The target is the tellurite resistance protein TerB from Paracoccaceae, or possibly one domain of it. Its binding site is a largely nonpolar patch of helices edged by loops, and the binder is a nanobody, numbered sequentially along its chain. Every structure and change in binding here is predicted, not measured.

Target: MSAVRGAEAVAKITTLPLHEALVIGALRARCDGAAAHGTFVDELAGLMGPATAERIEAALDGFFDLVLRHGRRPVLRHSASCACVGADEAVLAHLVSIATGGDSEDAMLMACLLVRADMAPAVVSQARLLGLELQRGTPDHPHPPAVQGRAVTLH

Starting nanobody: EVQLVESGGGLVQPGGSLRLSCAASGVTFSTIAMGWFRQAPGKGREFVATHIKFFRIDRTNYADSVKGRFTISRDNAGNSVYLQMNSLRAEDTAVYYCLFSKNWDVEPGSRYDYWGQGTQVTVSS

Predicted structure:
């Protein structure tokens, strides 16, 4: 029953920032196997160019290796064609956003929900690296302007 | 280099149909969003429809005012997007613009967005 909750639909993928949708797509492709992963990388290269896609692929691999190996429980995902975002998928993608924005305390708390506490700093570090590479691949890519200064004052 | 050319506009009576086409050149077909906006005289550009595709996600969205009457489709082989407009009404009168975007979020003037020059649709009896 708890595994079903991790798969519970909490959003539509098209309502997320592009970088979050890319993290989810990469997770689904990784879990579907080498052919699906190859298709995802090819589409990423078409979107951002082959050099940028290679750096993002490496960052994705590093992030998922840590999160999936040291996870408190299996991460549930939706099928690659599903327009819905599962709760586990949303947490993974949002962690990348928070880690990139420099709100390290919130990122650490989110990482502790996903992995053992002793691995949370490494996961946050990899999430930040991934987020920064995604920013380079999408020049208008959203990121919070006041992550260090508190975004709450800028809304 | 990137050029979008709309066609298929014209004068039509209420209840009639038109099919708009937008042909793209100078772009590879890895764009995430294709869509249509419209602009009535004296108004800002209004969202009409989008078709979003990335890694097996395939989704259409429509403005409430056109749901059930308009259908967006795309032909990736021909770098084209289409808008089938049925049951046209006077309030559908506008210049229709096609859009290609590398982003989910389509906004006028973005560096990621490519806009055509527009095609006039006039619904009048």
């Amino acid at each position: 029953m708890s595994a079903v909750r991790g798969a519970e639909a909490v959003a539509k993928i098209t309502t997320l920032p592009l970088h979050e949708a890319l993290v989810i797509g990469a997770l689904r492709a990784r879990c579907d196997g080498a052919a699906a992963h190859g298709t995802f990388v090819d589409e990423l290269a078409g979107l951002m160019g082959p050099a940028t896609a290679e750096r993002i692929e490496a960052a994705l691999d590093g992030f998922f290796d840590l999160v999936l190996r040291h996870g408190r429980r299996p991460v549930l995902r939706h099928s690659a064609s599903c327009a819905c975002v599962g709760a586990d998928e949303a947490v993974l993608a949002h962690l990348v956003s928070i880690a990139t924005g420099g709100d390290s305390e919130d990122a650490m708390l989110m990482a502790c929900l996903l992995v053992r506490a002793d691995m949370a700093p490494a996961v946050v570090s990899q999430a930040r690296l991934l987020g920064l590479e995604l920013q380079r691949g999408t020049p208008d890519h959203p990121h919070p302007p006041a992550v260090q200064g508190r975004a709450v004052t800028l809304h | 280099e990137v050029q979008l050319v709309e066609s298929g506009g014209g004068l039509v009576q209420p209840g009639g149909s038109l099919r708009l086409s937008c042909a793209a050149s100078g772009v590879t077909f890895s764009t995430i969003a294709m869509g249509w906006f419209r602009q009535a005289p004296g108004k800002g550009r209004e969202f009409v429809a989008t078709h979003i595709k990335f890694f097996r996600i395939d989704r259409t969205n429509y403005a409430d005012s056109v749901k059930g009457r308009f259908t967006i489709s795309r032909d990736n082989a021909g770098n084209s997007v289409y808008l089938q407009m049925n049951s046209l009404r006077a309030e559908d009168t506008a210049v229709y613009y096609c859009l290609f975007s590398k982003n989910w979020d389509v906004e006028p003037g973005s560096r990621y967005d490519y806009w055509g020059q527009g095609t006039q649709v006039t619904v009048s009896s």

Each variant is compared with the template, the best design so far.

Does p.Ile57Leu/p.Lys102Arg/p.Trp104Met reduce the binder's predicted affinity? Its Ile57 rests on target Ile13, Lys102 on Leu47, and Trp104 on Thr14, Leu18 and Ala21. No, it raises it, and this becomes the template. In a shifted pose, Leu57 meets Ala83 and Met104 lies against Ile13 and Thr14. Arg102 keeps Leu47, adds Pro139 and hydrogen-bonds to His141. Arginine's reach may help, but the three changes cannot be separated.

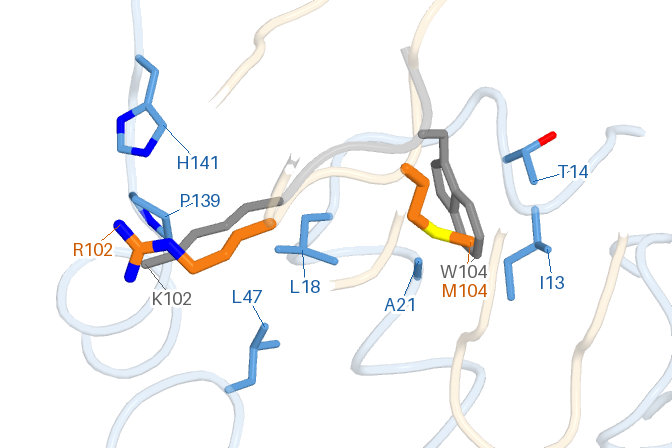
Binder p.Lys102Arg/p.Trp104Met near target Ile13, Thr14, Leu47 and His141, with old side chains overlaid in gray, new ones orange and target residues blue. In every panel, a dashed line is a polar contact in that particular model; the text counts only contacts that most of the models share.

Is a colleague right that p.Phe29Ser/p.Lys53Gly/p.Asp113Thr binds more poorly? Binder Phe29 grazes target Gly46 and Leu47, Lys53 grazes Glu43, and Asp113 leans on His141. Yes, predicted binding is far poorer, with no reliable pose. Such modest contacts hardly explain it; losing an aromatic ring and introducing a flexible glycine might unsettle the binder's loops.

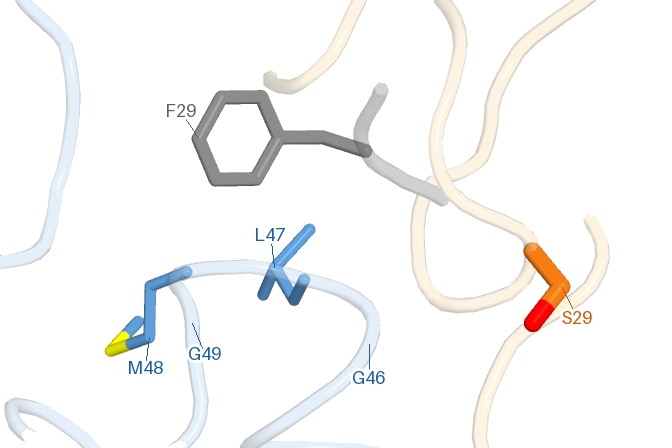
Binder p.Phe29Ser overlaid near target Gly46, Leu47 and Met48.

How does binding shift, if at all, with p.Phe55Lys/p.Arg59Gly/p.Tyr112Phe? Binder Phe55 nestles among target Ala29, Ala36, Thr39, Phe40 and Ala80. Arg59 touches Ala83 near the like-charged Lys12, while Tyr112 brushes His141 and His143. Predicted binding shifts sharply downward, leaving the pose uncertain. A charged lysine in that mostly nonpolar pocket is the likeliest cause, though it is not tested alone.

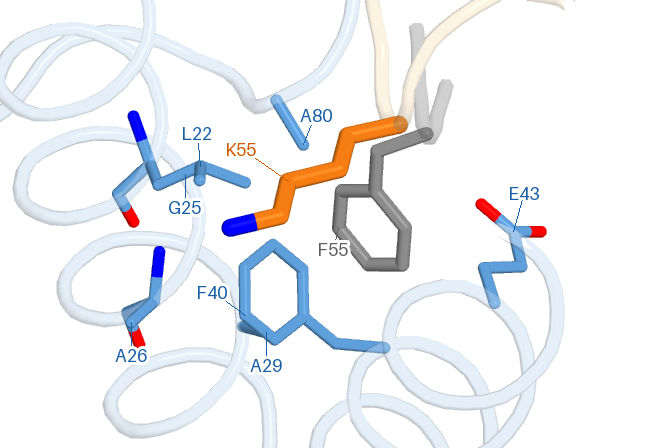
Binder p.Phe55Lys overlaid near target Leu22, Ala29, Phe40 and Ala80.

Which way does any change in binding go with p.Arg56Ser/p.Ser110Asn? Binder Arg56 lies along target Ala80 and Ser81, and Ser110 just reaches His143. Downward: computed binding deteriorates. Ser56 keeps both neighbours and Asn110 has no lasting partner. The pose moves, and binder Phe55 trades Ala29, Ala36 and Thr39 for Leu22 and Glu43, which may seat it less well.

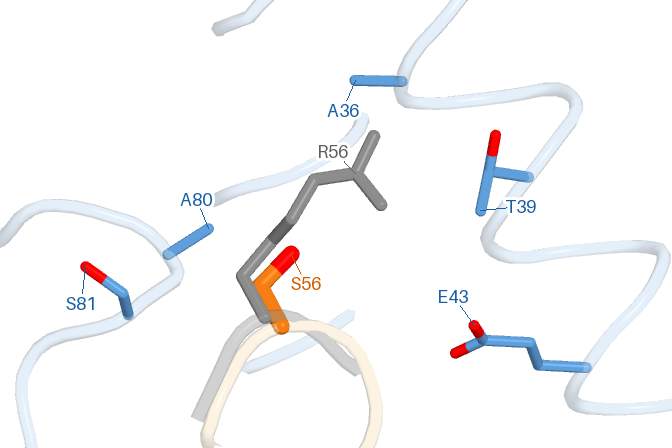
Binder p.Arg56Ser near target Ala80 and Ser81.

Does p.Phe54Met/p.Arg56Leu weaken binding? Binder Phe54 covers target Ile13, Ala21 and Leu22, and Arg56 again adjoins Ala80 and Ser81. Yes, predicted affinity falls steeply, and no dependable pose emerges. Flexible methionine may replace a flat ring poorly, although branched Leu56 could also be responsible.

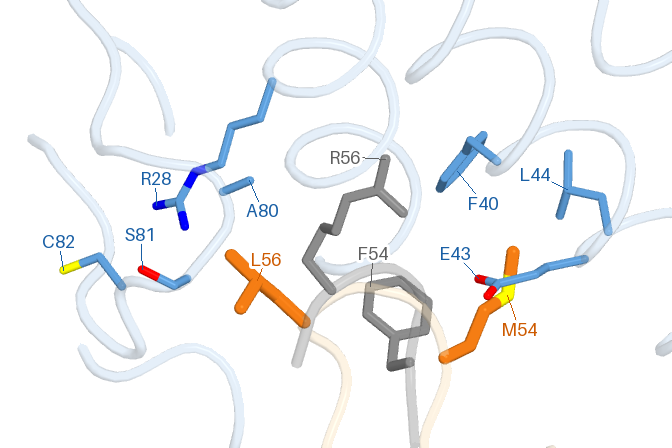
Binder p.Phe54Met/p.Arg56Leu near target Phe40, Glu43, Ala80 and Ser81.

Is it true that p.Asp105Arg binds less well than the template? Binder Asp105 has no consistent partner on the target. No, it is predicted to bind more strongly and becomes the template. The pose adjusts and Arg105 lies against target Thr15 and Leu16. Its long side chain probably reaches a surface that aspartate cannot.

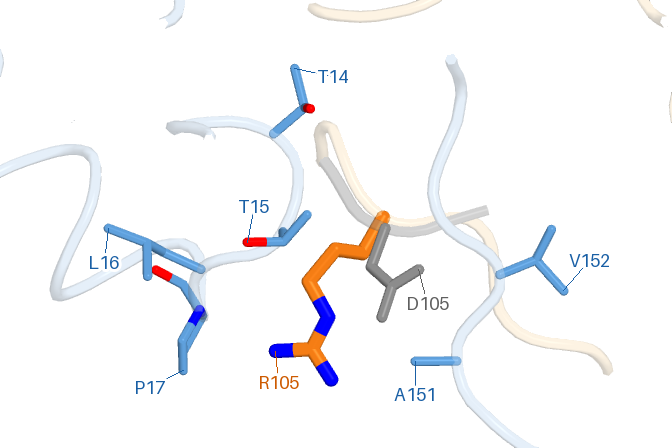
Binder p.Asp105Arg near target Thr15, Leu16 and Pro17.

Can you tell how binding shifts with p.Met104Thr? Binder Met104 sits against target Ile13 and Thr14. Modelled binding drops a long way, with no trustworthy pose. Both tryptophan and methionine engage this helix, so threonine is probably too short and polar to cover it.

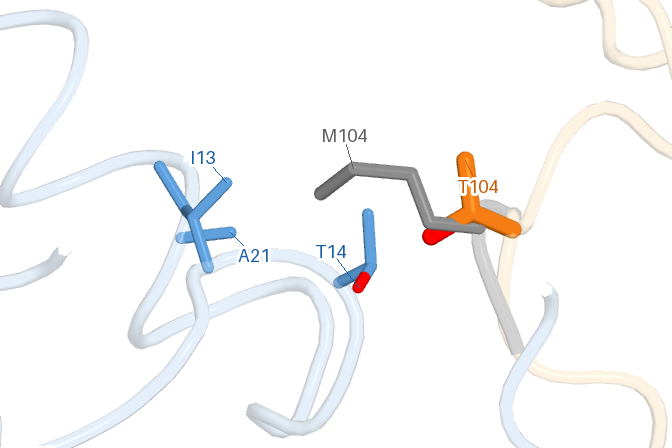
Binder p.Met104Thr overlaid near target Ile13, Thr14 and Ala21.

In which direction, if any, does p.Ile52His/p.Pro108Asn take binding? Binder Ile52 presses on target Thr14, and Pro108 skims Val147 through Arg150. Downward: predicted binding deteriorates greatly and the pose is unresolved. A polar ring may fit badly against Thr14, or the binder's CDR3 loop may need proline's stiffness.

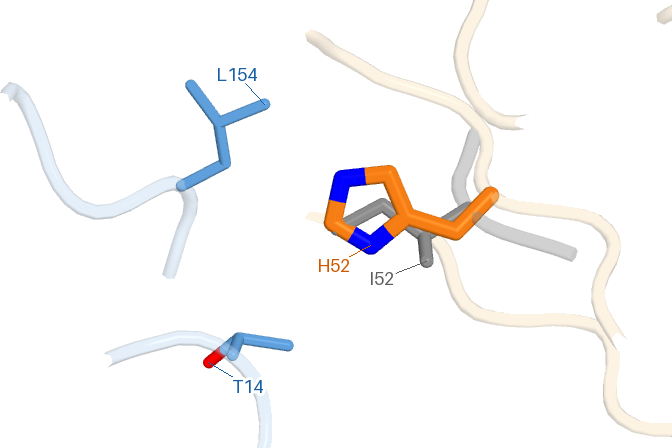
Binder p.Ile52His overlaid near target Thr14 and Leu154.

Does p.Val106Thr lower affinity? Binder Val106 touches Leu154 in the target's tail. Yes, predicted affinity is much lower, and the binder cannot be placed reliably. Threonine matches valine's shape but swaps a methyl for a hydroxyl, suggesting that this spot needs to be nonpolar. One contact, however, only partly explains so large a loss.

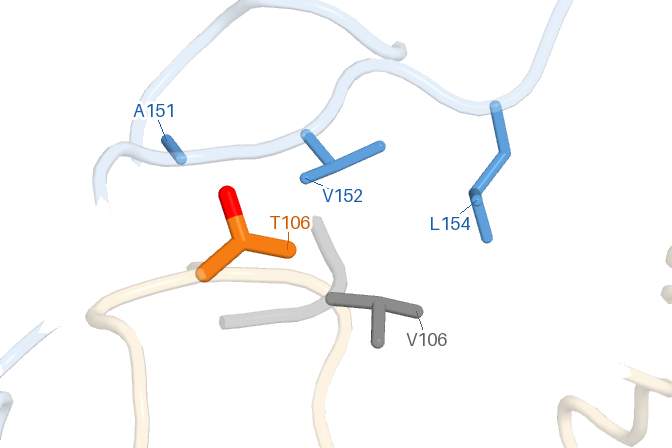
Binder p.Val106Thr overlaid near target Val152 and Leu154.

Would you agree with a colleague who expects poorer binding from p.Phe29Tyr/p.Arg111Leu? Binder Phe29 only skirts target Gly46 and Leu47, as Arg111 does Pro139 and Pro142. No, computed binding is stronger, making this the template. The pose shifts, Tyr29 settles on Leu47 and Met48, and Leu111 has no stable contact. The better-seated ring is a plausible reason, though either change could contribute.

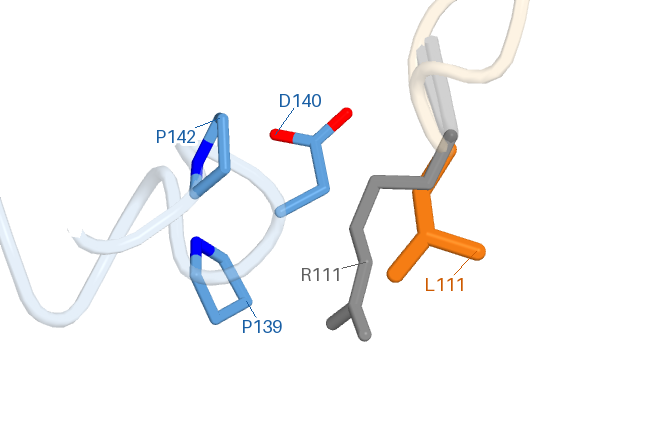
Binder p.Arg111Leu near target Pro139, Asp140 and Pro142.

What shift, if any, follows p.Phe55Ile/p.Asn103Ser/p.Tyr112Val? Binder Phe55 fills its pocket around target Phe40, Asn103 brushes Leu18, and Tyr112 brushes Thr138 and Asp140. Predicted binding shifts far downward. In an altered pose, Ile55 retains only Phe40 and the backbone hydrogen bond to Glu43, Ser103 has no regular contact, and Val112 grazes Pro139. With the other changes as a caveat, the pocket seems to need a ring's bulk as well as hydrophobicity.

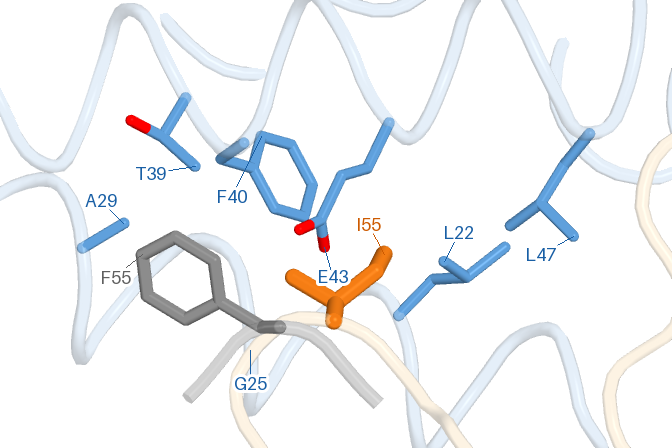
Binder p.Phe55Ile near target Ala29, Thr39, Phe40 and Glu43.

Which way does binding move with p.Thr31Ile/p.Arg56Met? Binder Thr31 makes no steady contact, while Arg56, beside target Ala80 and Ser81, forms a salt bridge with Asp32 in this template. Neither way: predicted binding is about the same, and the template stays. The pose shifts, but Ile31 still has no partner and Met56 keeps Ala80 and Ser81. The salt bridge appears dispensable when a long, unbranched chain takes arginine's place.

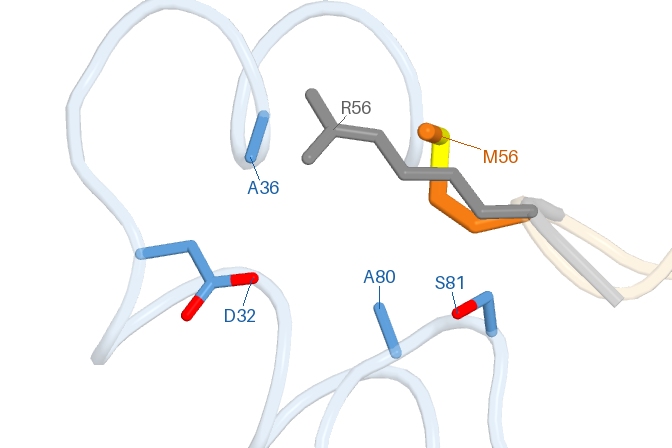
Binder p.Arg56Met near target Asp32, Ala80 and Ser81.

Does p.Ser30His/p.Thr31Ile/p.Arg56Met reduce affinity? Binder Ser30 hydrogen-bonds to the backbone of target Gly46 and Leu47, with Thr31 and Arg56 placed as before. No, predicted affinity stays roughly as it is, and so does the template. His30 keeps the backbone-to-backbone bond with Gly46 and replaces serine's other bonds with packing, apparently an even trade. As the pose moves, binder Phe55 loses its bond to Glu43, while Phe47 and Val106 pick up the target's tail.

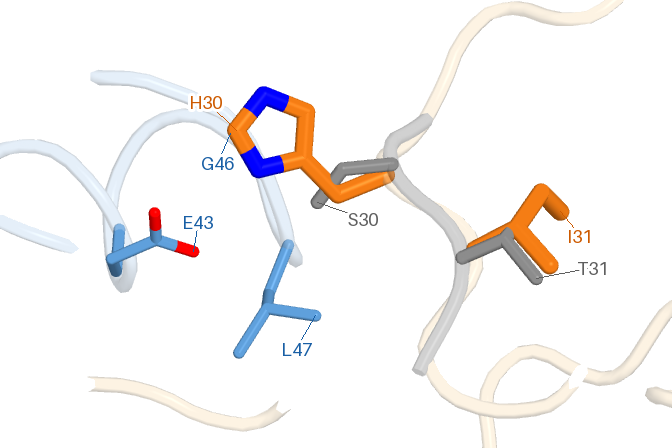
Binder p.Ser30His/p.Thr31Ile near target Glu43, Gly46 and Leu47.

Is it true that p.Thr31Ile/p.Arg56Met/p.Tyr112Gly binds more poorly? Binder Thr31 is unengaged, Arg56 pairs with target Asp32, and Tyr112 lightly touches Thr138 and Asp140. No, it is predicted to bind more strongly, and all three changes enter the template. Ile31 and Met56 behave as before, and Gly112 just reaches Pro139. Binder Met104 gains Leu18, and Arg105 hydrogen-bonds to the Thr15 backbone. Since the first two changes were neutral as a pair, Gly112 likely makes the difference, perhaps by letting CDR3 settle.

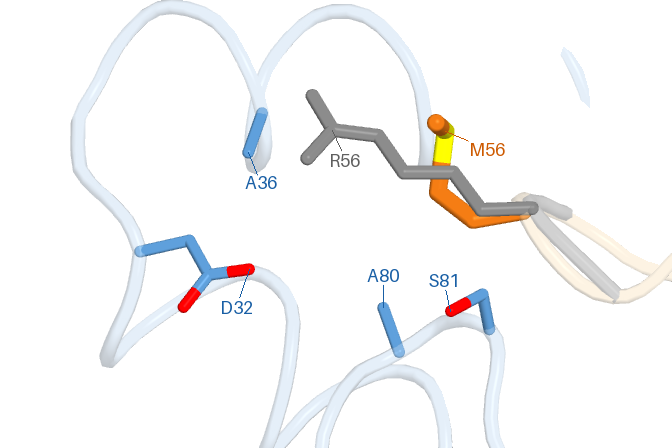
Binder p.Arg56Met beside target Asp32, Ala36, Ala80 and Ser81.

How does binding respond to p.Ile32Met/p.Leu57His/p.Arg105Leu? Binder Ile32 contacts target Leu18 and Leu47, Leu57 contacts Ala83, and Arg105 holds Thr15 and Leu16. Predicted binding falls heavily, without a credible pose. Leucine cannot make arginine's side-chain hydrogen bond, but disturbing either nonpolar contact could matter as much.

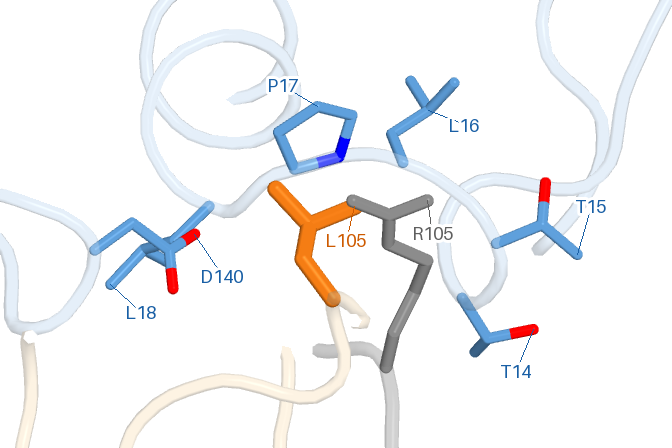
Binder p.Arg105Leu overlaid near target Thr15, Leu16 and Pro17.

The best design carries p.Phe29Tyr/p.Thr31Ile/p.Arg56Met/p.Ile57Leu/p.Lys102Arg/p.Trp104Met/p.Asp105Arg/p.Arg111Leu/p.Tyr112Gly. Its interface is confidently modelled, and it is predicted to bind far better than the starting nanobody.

Final nanobody: EVQLVESGGGLVQPGGSLRLSCAASGVTYSIIAMGWFRQAPGKGREFVATHIKFFMLDRTNYADSVKGRFTISRDNAGNSVYLQMNSLRAEDTAVYYCLFSRNMRVEPGSLGDYWGQGTQVTVSS

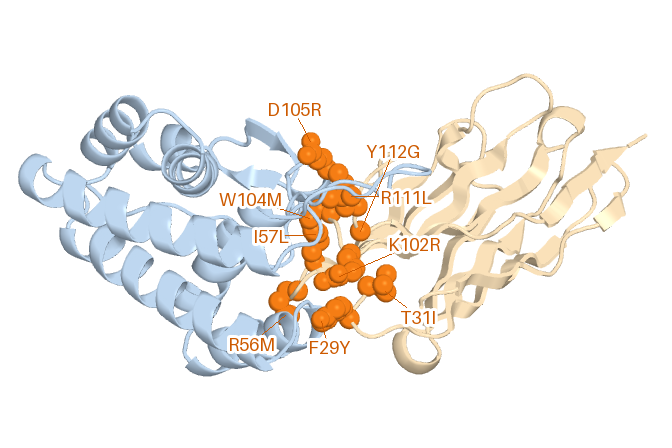
The final complex, with the target pale blue, the binder pale orange and side chains that differ from the start as orange spheres.

The predictions favor a nonpolar core on this target. Binder Phe54 covers target Ile13, Ala21 and Leu22, Phe55 fills the pocket by Phe40, and Ile32, Ile52 and a sizeable hydrophobic residue at 104 cover the stretch from Ile13 to Ala21. Around that core, they favor an aromatic at 29 against Leu47 and Met48, a long unbranched chain at 56, leucine at 57, and arginines at 102 and 105 that reach the target's backbone at Leu47 and Thr15. Position 30 accepts serine or histidine, and glycine suits 112 in this setting.

The clearest things to avoid are threonine at 104 or 106, each costly on its own. Replacing the rings at 54 or 55, or putting histidine at 52, is also disfavored, though those changes only ever come in company with others.